Interviewer: How does a small protein grip a surface that mixes greasy side chains, charges and exposed backbone? That is the problem posed by this PaaI family thioesterase from Nocardioides.

The target sequence: MTTEVSDELVGWFNALPISELLGLRCVEVRSDGALVEVHVQDCHRNPDGHVSGAVIAGAADVAAGIAVTGATGQDSATGDLSVHFLAPARSGPLRVEVEILRRGRRTCVPQVKVFDGTGRLCAAATGTWMLRDQPIEVG

The starting minibinder: SKTFTIKKEEGDTLSDLWRKAKKELLKELGLKSEDELDNIRWMYAKDKNVIVGADRKTGEKYVFLIQ

In silico complex, binder last:
């Protein structure tokens, strides 16, 4: 890891209402990716005790967004997201690892991998983020 | 950090103001193309009505006051 991360974006992300709702904590934002944790709460679990697929998909979407912001400095919106659920997620915290695969003029393509607390790969996702022609608004 | 003022003209969107901020920074740094600003992490601080550019390599902070 060679790229320094701005504390301002991390703080902003961690304070978002959606981050609180989903139990997200951004650990690191780089120019080419991000690391986000899901601090699992009881409300995030299915009746069987596994972490809900909805939470995992939401975490992937939101984590991809901060990675895109870190890479571009721009506001963006999800254009599409495809999530593959590969194994039950049991223990937390979940680790959401994002890598930017391609940065275009108007789009950005992240790849997301989600690991549970045992290190098992539980989900993988990719999609296209649509970049807005303005900086990210914070505050 | 360095502070600049950019003028908000009638009809300017945040996109227009960002473009003005980038133009001012290019002039300050003696650069010609926005592509040369890839190390600048941008944000708009709504509560203070300023655009901020932070250089990821140097830590330098550029503040653009919108008047």
């Amino acid at each position: 890891m060679t790229t320094e991360v701005s504390d301002e974006l991390v703080g902003w992300f961690n304070a978002l209402p959606i981050s609180e709702l989903l139990g997200l904590r951004c650990v690191e934002v780089r120019s080419d990716g991000a690391l986000v944790e899901v601090h699992v709460q009881d409300c995030h679990r299915n009746p069987d005790g596994h972490v809900s697929g909805a939470v995992i998909a939401g975490a992937a979407d939101v984590a991809a967004g901060i990675a895109v912001t870190g890479a571009t400095g721009q506001d963006s919106a999800t254009g599409d997201l495809s999530v593959h659920f590969l194994a039950p997620a049991r223990s937390g915290p979940l680790r959401v690892e994002v890598e930017i695969l391609r940065r275009g003029r108007r789009t950005c393509v992240p790849q997301v991998k989600v690991f549970d607390g045992t290190g098992r790969l539980c989900a993988a996702a990719t999609g296209t983020w649509m970049l807005r022609d303005q900086p990210i608004e914070v505050g | 950090s360095k502070t600049f003022t950019i003028k908000k003209e009638e009809g300017d969107t945040l996109s227009d103001l960002w473009r003005k901020a980038k133009k001012e920074l290019l002039k300050e740094l003696g650069l010609k193309s926005e592509d040369e600003l890839d190390n600048i992490r941008w944000m708009y601080a709504k509560d203070k009505n300023v655009i901020v550019g932070a250089d990821r390599k140097t830590g330098e902070k550029y503040v653009f006051l919108i008047q």

Designer: Oily groups need cover, while buried polar groups need partners. Every structure and outcome here is a computed view of the interface, with no lab measurement behind it.

Interviewer: On the binder, M43 in strand 2 rests against target E8 and V138, and loop residue K46 pairs backbones with V138. Can I order M43R with K46R without risking binding?

Designer: No, predicted binding drops. The arginines form salt bridges with target E8 and E137, but neither keeps its V138 contact. Exposed charge pairs may be poor compensation, though the edits aren't separated.

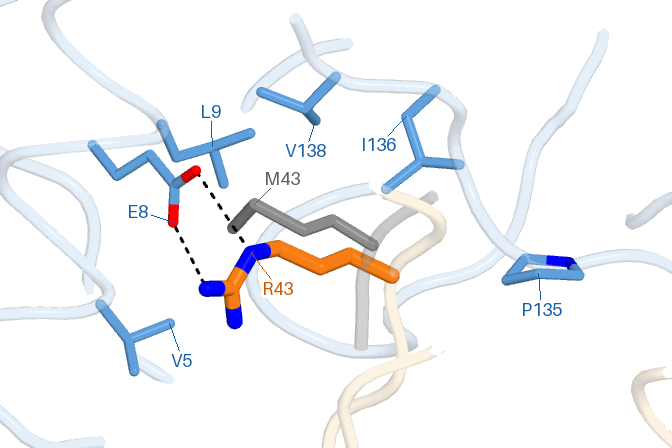
M43R, with the old side chain gray, the new one orange, and target residues including E8 and V138 blue. Each close-up shows one of several predicted models, with close polar atoms joined by dashes; the text follows the consensus of the predictions, so the two can differ.

Interviewer: Binder loop residue R56 touches target S31, hydrogen-bonds to the G70 backbone and sits near the like-charged R103. Does R56K push affinity up or down?

Designer: Neither, the predictions suggest. Lysine loses the S31 and G70 contacts and stays near R103, so those contacts seem to matter little here.

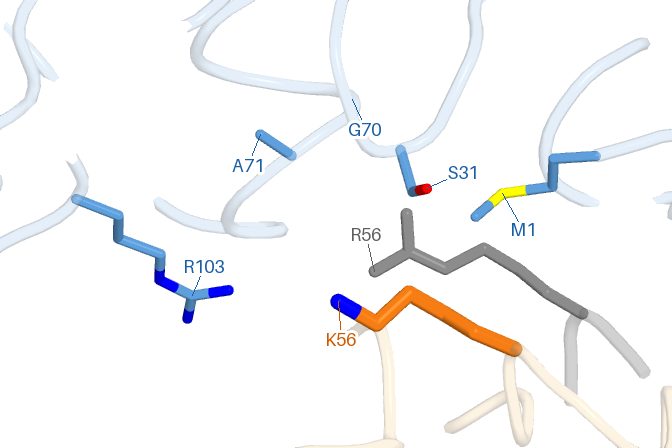
R56K with target S31, G70 and R103.

Interviewer: L14, in the binder's helix 1, lies against target Q134 and P135. Y44, in strand 2, touches target E137 and pairs backbones with I136 and V138. What happens with L14F plus Y44F?

Designer: Predicted binding gets much weaker, and no reliable pose emerges. Added bulk at 14 or the missing hydroxyl at 44 could be responsible.

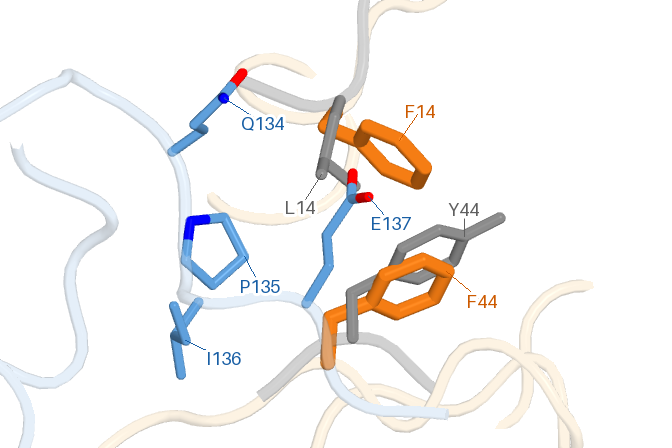
L14F and Y44F with target Q134, P135, I136 and E137.

Interviewer: Can I safely order L14Y with M43I, changing the leucine on target Q134 and P135 and the methionine on E8 and V138?

Designer: No, expected binding falls sharply, and the binder's placement becomes uncertain. One edit adds a ring and the other a branch, so either might fit poorly.

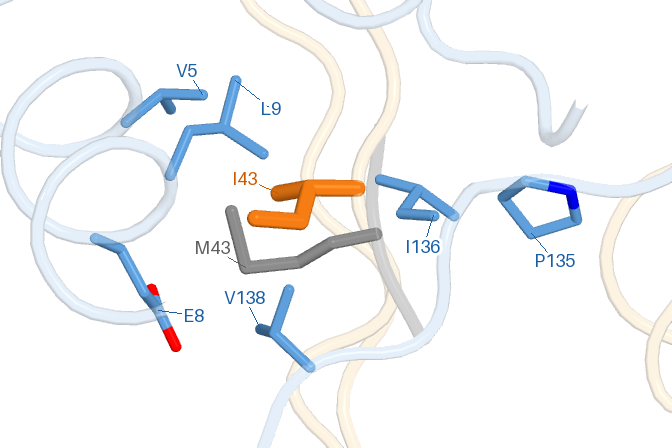
M43I with target E8, I136 and V138.

Interviewer: What's your opinion of M43I alone, at that same contact with target E8 and V138?

Designer: Predicted affinity moves in neither direction. Isoleucine keeps both neighbors and adds target V5, L9 and I136, so another oily side chain seems acceptable. That casts suspicion on L14Y in the previous pair.

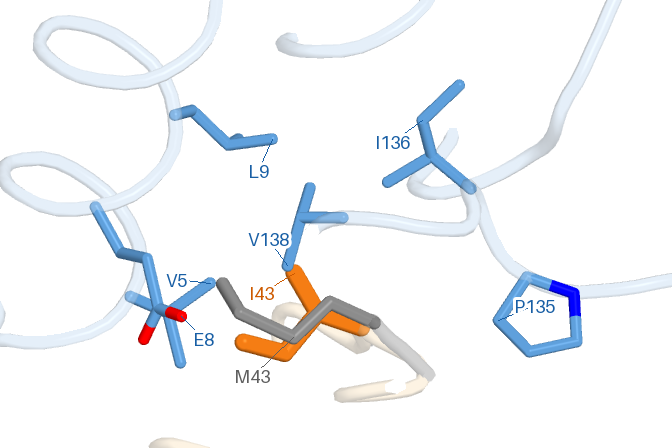
M43I with target V5, E8, L9, I136 and V138.

Interviewer: W18 in helix 1 covers target Q74, D133, Q134 and P135. What happens if we go with W18L?

Designer: Modelled binding gets far weaker, with no dependable pose. This parent sequence may rely on the broad ring to seat its helix.

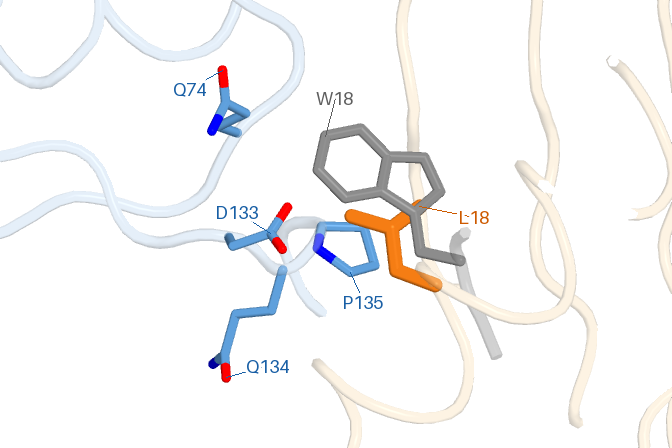
W18L with target Q74, D133, Q134 and P135.

Interviewer: R41 in strand 2 leans on target S6 and L9. Can I order R41L without worry?

Designer: Yes, predicted binding improves greatly, and this becomes the parent sequence. Leucine settles against target L9 and G73. Binder W42 now pairs backbones with G73 and I136 and touches P135, although binder S15 and R19 lose side-chain bonds to target D133. Removing a charge from an oily patch probably lets the strand sit closer.

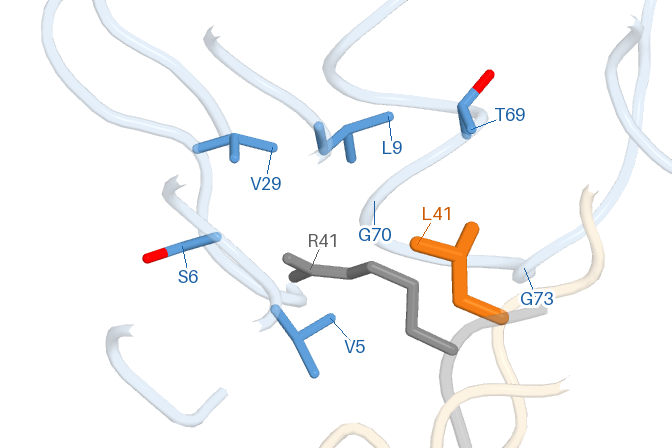
R41L with target S6, L9 and G73.

Interviewer: W18 still spans target Q74 and D133 through P135. Would W18T move affinity up or down?

Designer: Down, by prediction. Threonine only grazes P135, and binder L14 loses target Q134. It is probably too short to cover this surface.

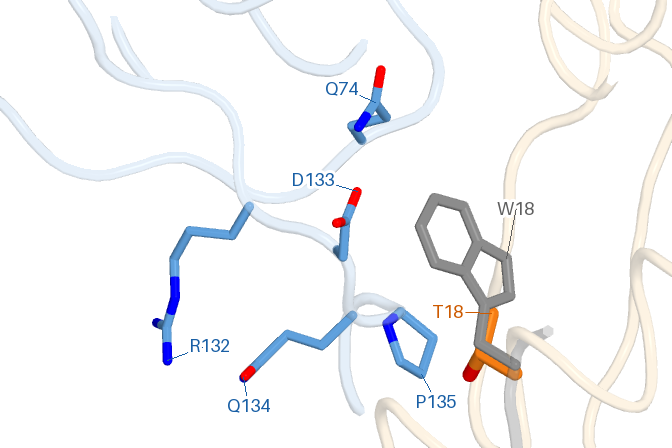
W18T with target Q74, D133, Q134 and P135.

Interviewer: A45 in strand 2 just brushes target V138. What does A45P do to binding?

Designer: It weakens in the model. Proline packs against V138, but binder L41 trades target L9 and G73 for V5, and W42 loses its G73 bond. Proline's constrained backbone may distort the strand.

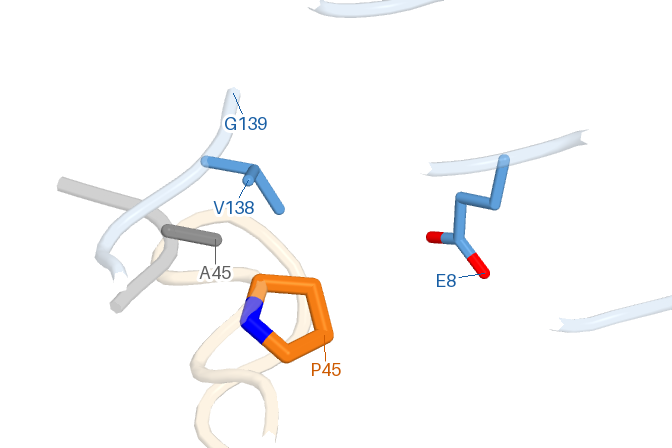
A45P with target E8, V138 and G139.

Interviewer: With L41 in place, can I order W18L, giving up the ring over target Q74 and D133 through P135?

Designer: Yes, binding is expected to improve, and the edit joins the parent sequence. Leucine keeps Q134 and P135, while binder L14 loses Q134. The contacts don't explain the gain. Perhaps the better-anchored strand makes the ring unnecessary, which would explain why the same edit hurt earlier.

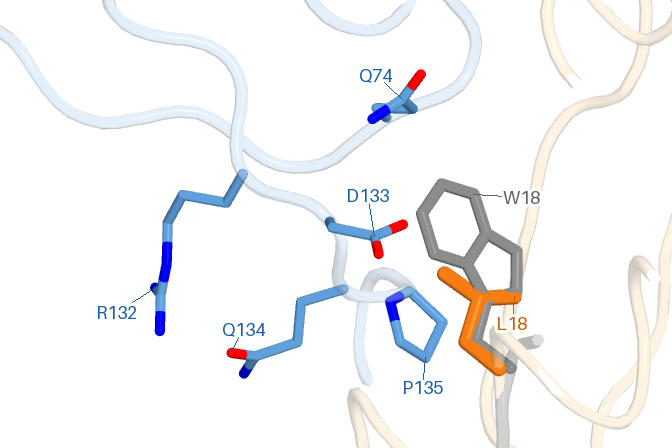
W18L with target Q74, D133, Q134 and P135.

Interviewer: Binder L14 touches target P135, and loop residue D35 makes a salt bridge with target R105. Which way do L14F and D35H together push affinity?

Designer: Far down, as predicted, leaving no trustworthy pose. Histidine removes a complementary charge, but an aromatic at 14 is again a suspect.

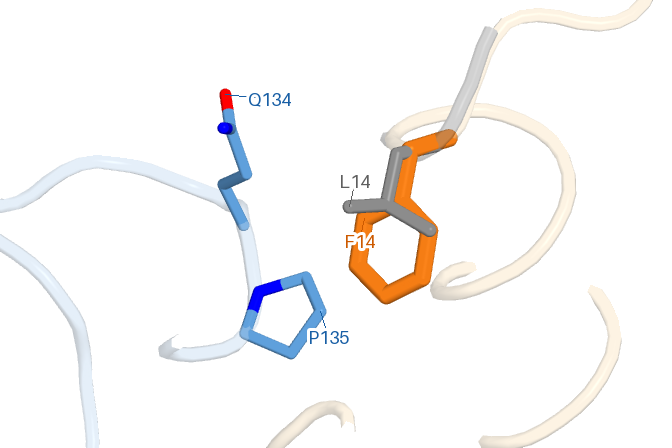
L14F overlaid, with target Q134 and P135.

Interviewer: R19 in helix 1 now hardly reaches target D133. What happens with R19K?

Designer: Nothing really; computed binding is roughly unchanged. Lysine keeps the charge and the same marginal contact, so the position seems peripheral.

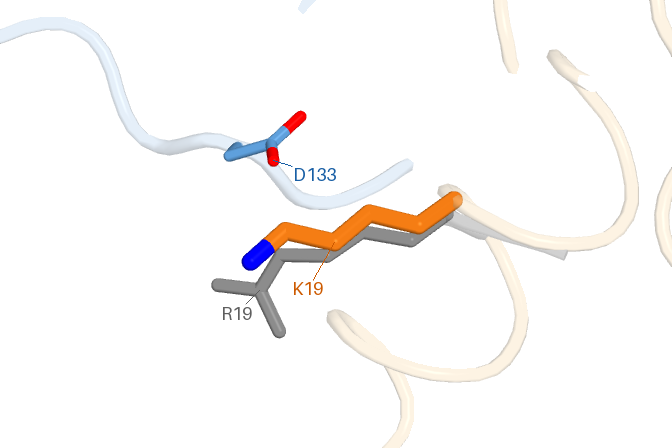
R19K with target D133.

Interviewer: Binder R56 now touches target M1, V5 and G73 and hydrogen-bonds to the backbones of T2, G70 and A71. Its neighbor K57 skims T2. Can I order R56K with K57Y?

Designer: Yes, predicted binding improves, and both enter the parent sequence. K56 keeps everything except G73, and Y57 hydrogen-bonds to target S31. Binder K22 also gains a bond to target Q74, and L41 reaches V5. The tyrosine may be helping, but R56K was neutral only in an earlier background, so credit stays with the pair.

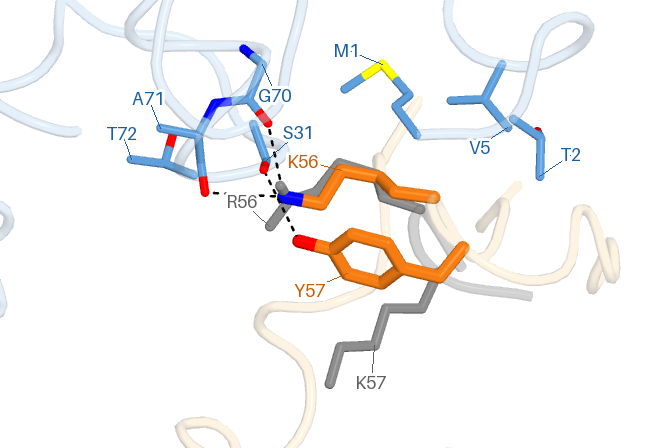
R56K and K57Y with target M1, T2, V5, S31, G70 and A71.

Interviewer: W42 in strand 2 pairs backbones with target G73 and I136 and packs against P135. I'd welcome your view on W42V.

Designer: Modelled affinity goes steeply down. The pose shifts, leaving valine only glancing contact with target M1 and T69 through G73. Although the old hydrogen bonds used backbone atoms, the large ring probably held them in position.

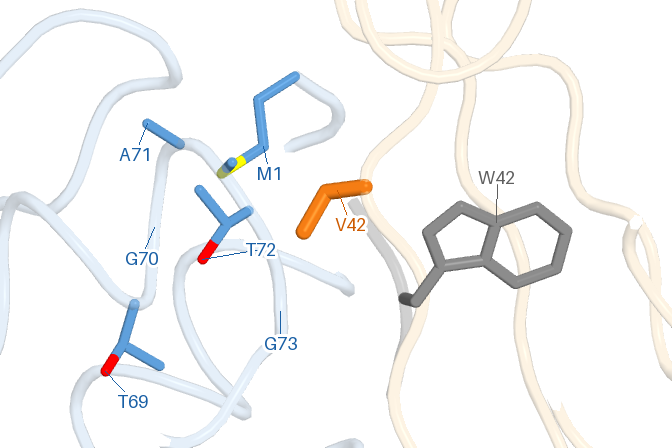
W42V overlaid, with target M1 and T69 through G73.

Interviewer: Binder Y44 lies against target P135 and E137 and pairs backbones with I136 and V138. What happens if we choose Y44S?

Designer: Predicted binding gets weaker. Serine retains the pairing and P135 but loses E137, suggesting that the ring adds useful packing.

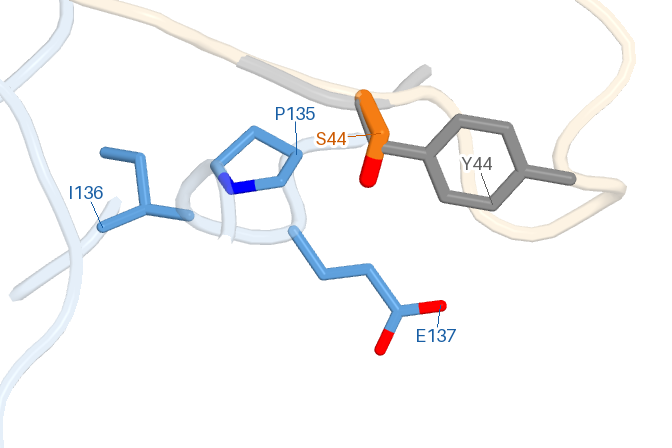
Y44S with target P135, I136 and E137.

Interviewer: Can I order L14F by itself, replacing the leucine against target P135?

Designer: No, expected binding drops a long way. Phenylalanine finds no stable target contact, and binder K61 loses its salt bridge to target E8. Every variant with a ring at 14 fares badly, so the bulk may disturb how the helix sits.

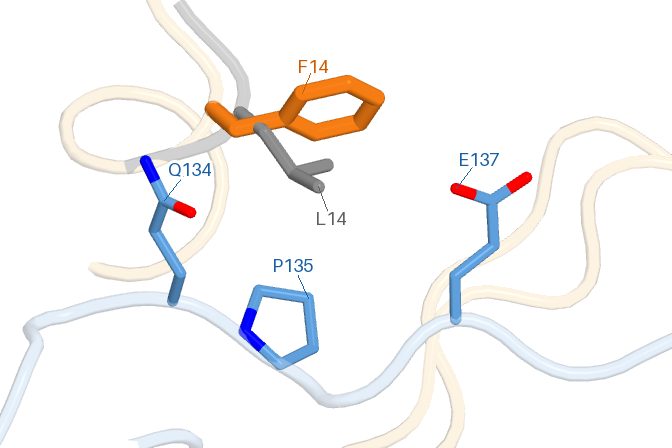
L14F with target Q134, P135 and E137.

Interviewer: Does W42H raise or lower affinity, given tryptophan's contacts with target G73, P135 and I136?

Designer: It lowers it greatly in the prediction. The binder adopts a different pose, with histidine hydrogen-bonding to target D7 and touching L9 and V29. A smaller, more polar ring apparently cannot replace tryptophan.

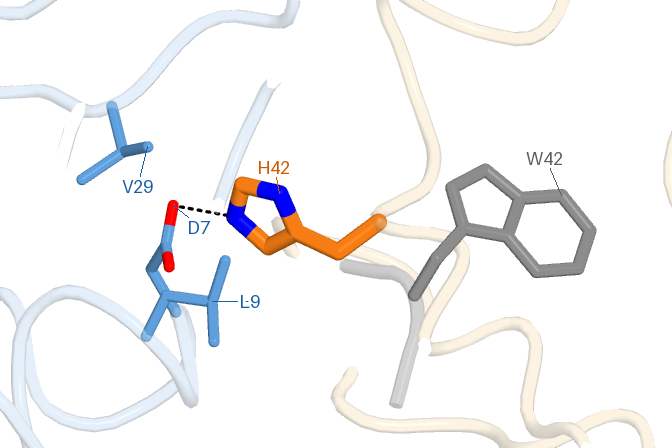
W42H overlaid, with target D7, L9 and V29.

Interviewer: Binder L41 touches target V5, L9 and G73. K56 touches M1 and V5 and bonds to the T2, G70 and A71 backbones. What happens with L41M plus K56N?

Designer: Computed binding gets much weaker. Methionine adds target T69 and G70, but asparagine makes only backbone bonds to M1 and T2. Binder Y57 loses target S31, and binder E34 comes near the like-charged target D133. Lost reach at 56 is a plausible cause, though neither edit is isolated.

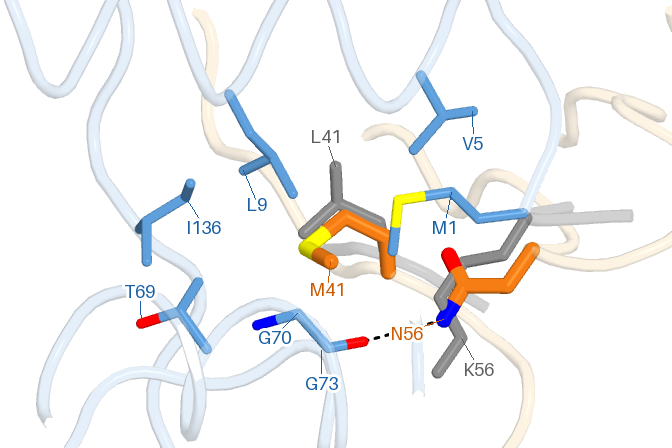
L41M and K56N with target M1, V5, L9, T69 and G70.

Interviewer: Which design comes out best overall?

Designer: The one carrying W18L, R41L, R56K and K57Y. Its interface is confidently modelled, and its predicted binding is far better than at the start.

Its sequence: SKTFTIKKEEGDTLSDLLRKAKKELLKELGLKSEDELDNILWMYAKDKNVIVGADKYTGEKYVFLIQ

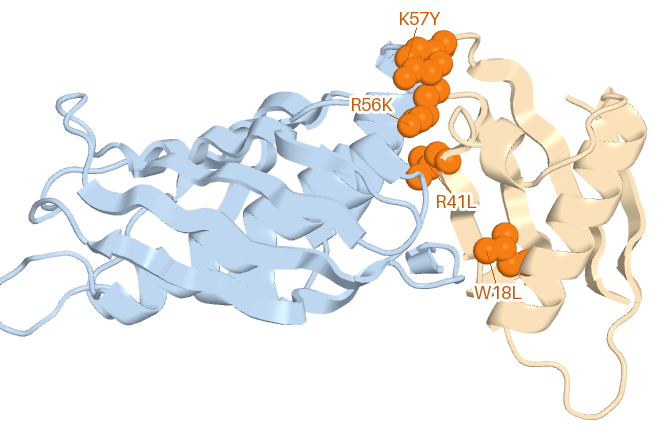
The final complex, with the target pale blue, the binder pale orange, and side chains that differ from the start as orange spheres.

Interviewer: So what does this target want from a binder?

Designer: The predictions favor a strand that pairs with the backbone of target G73, I136 and V138. Along that binder strand, they favor leucine at 41 against the target's oily V5 and L9, tryptophan at 42 and tyrosine at 44 beside target P135, and methionine or isoleucine at 43.

In the helix, they favor leucine at 14 and, once L41 is present, at 18. A long, positive side chain at 56 reaches the backbone of target G70 and A71, with tyrosine at 57 bonding to S31. Salt bridges link binder D35 to target R105, D38 to R103, and K61 to E4 and E8, though none is tested alone.

The predictions argue against aromatics at 14, threonine at 18, arginine at 41, smaller side chains at 42 or 44, and proline at 45. They also warn that an edit's effect can reverse when the rest of the interface changes.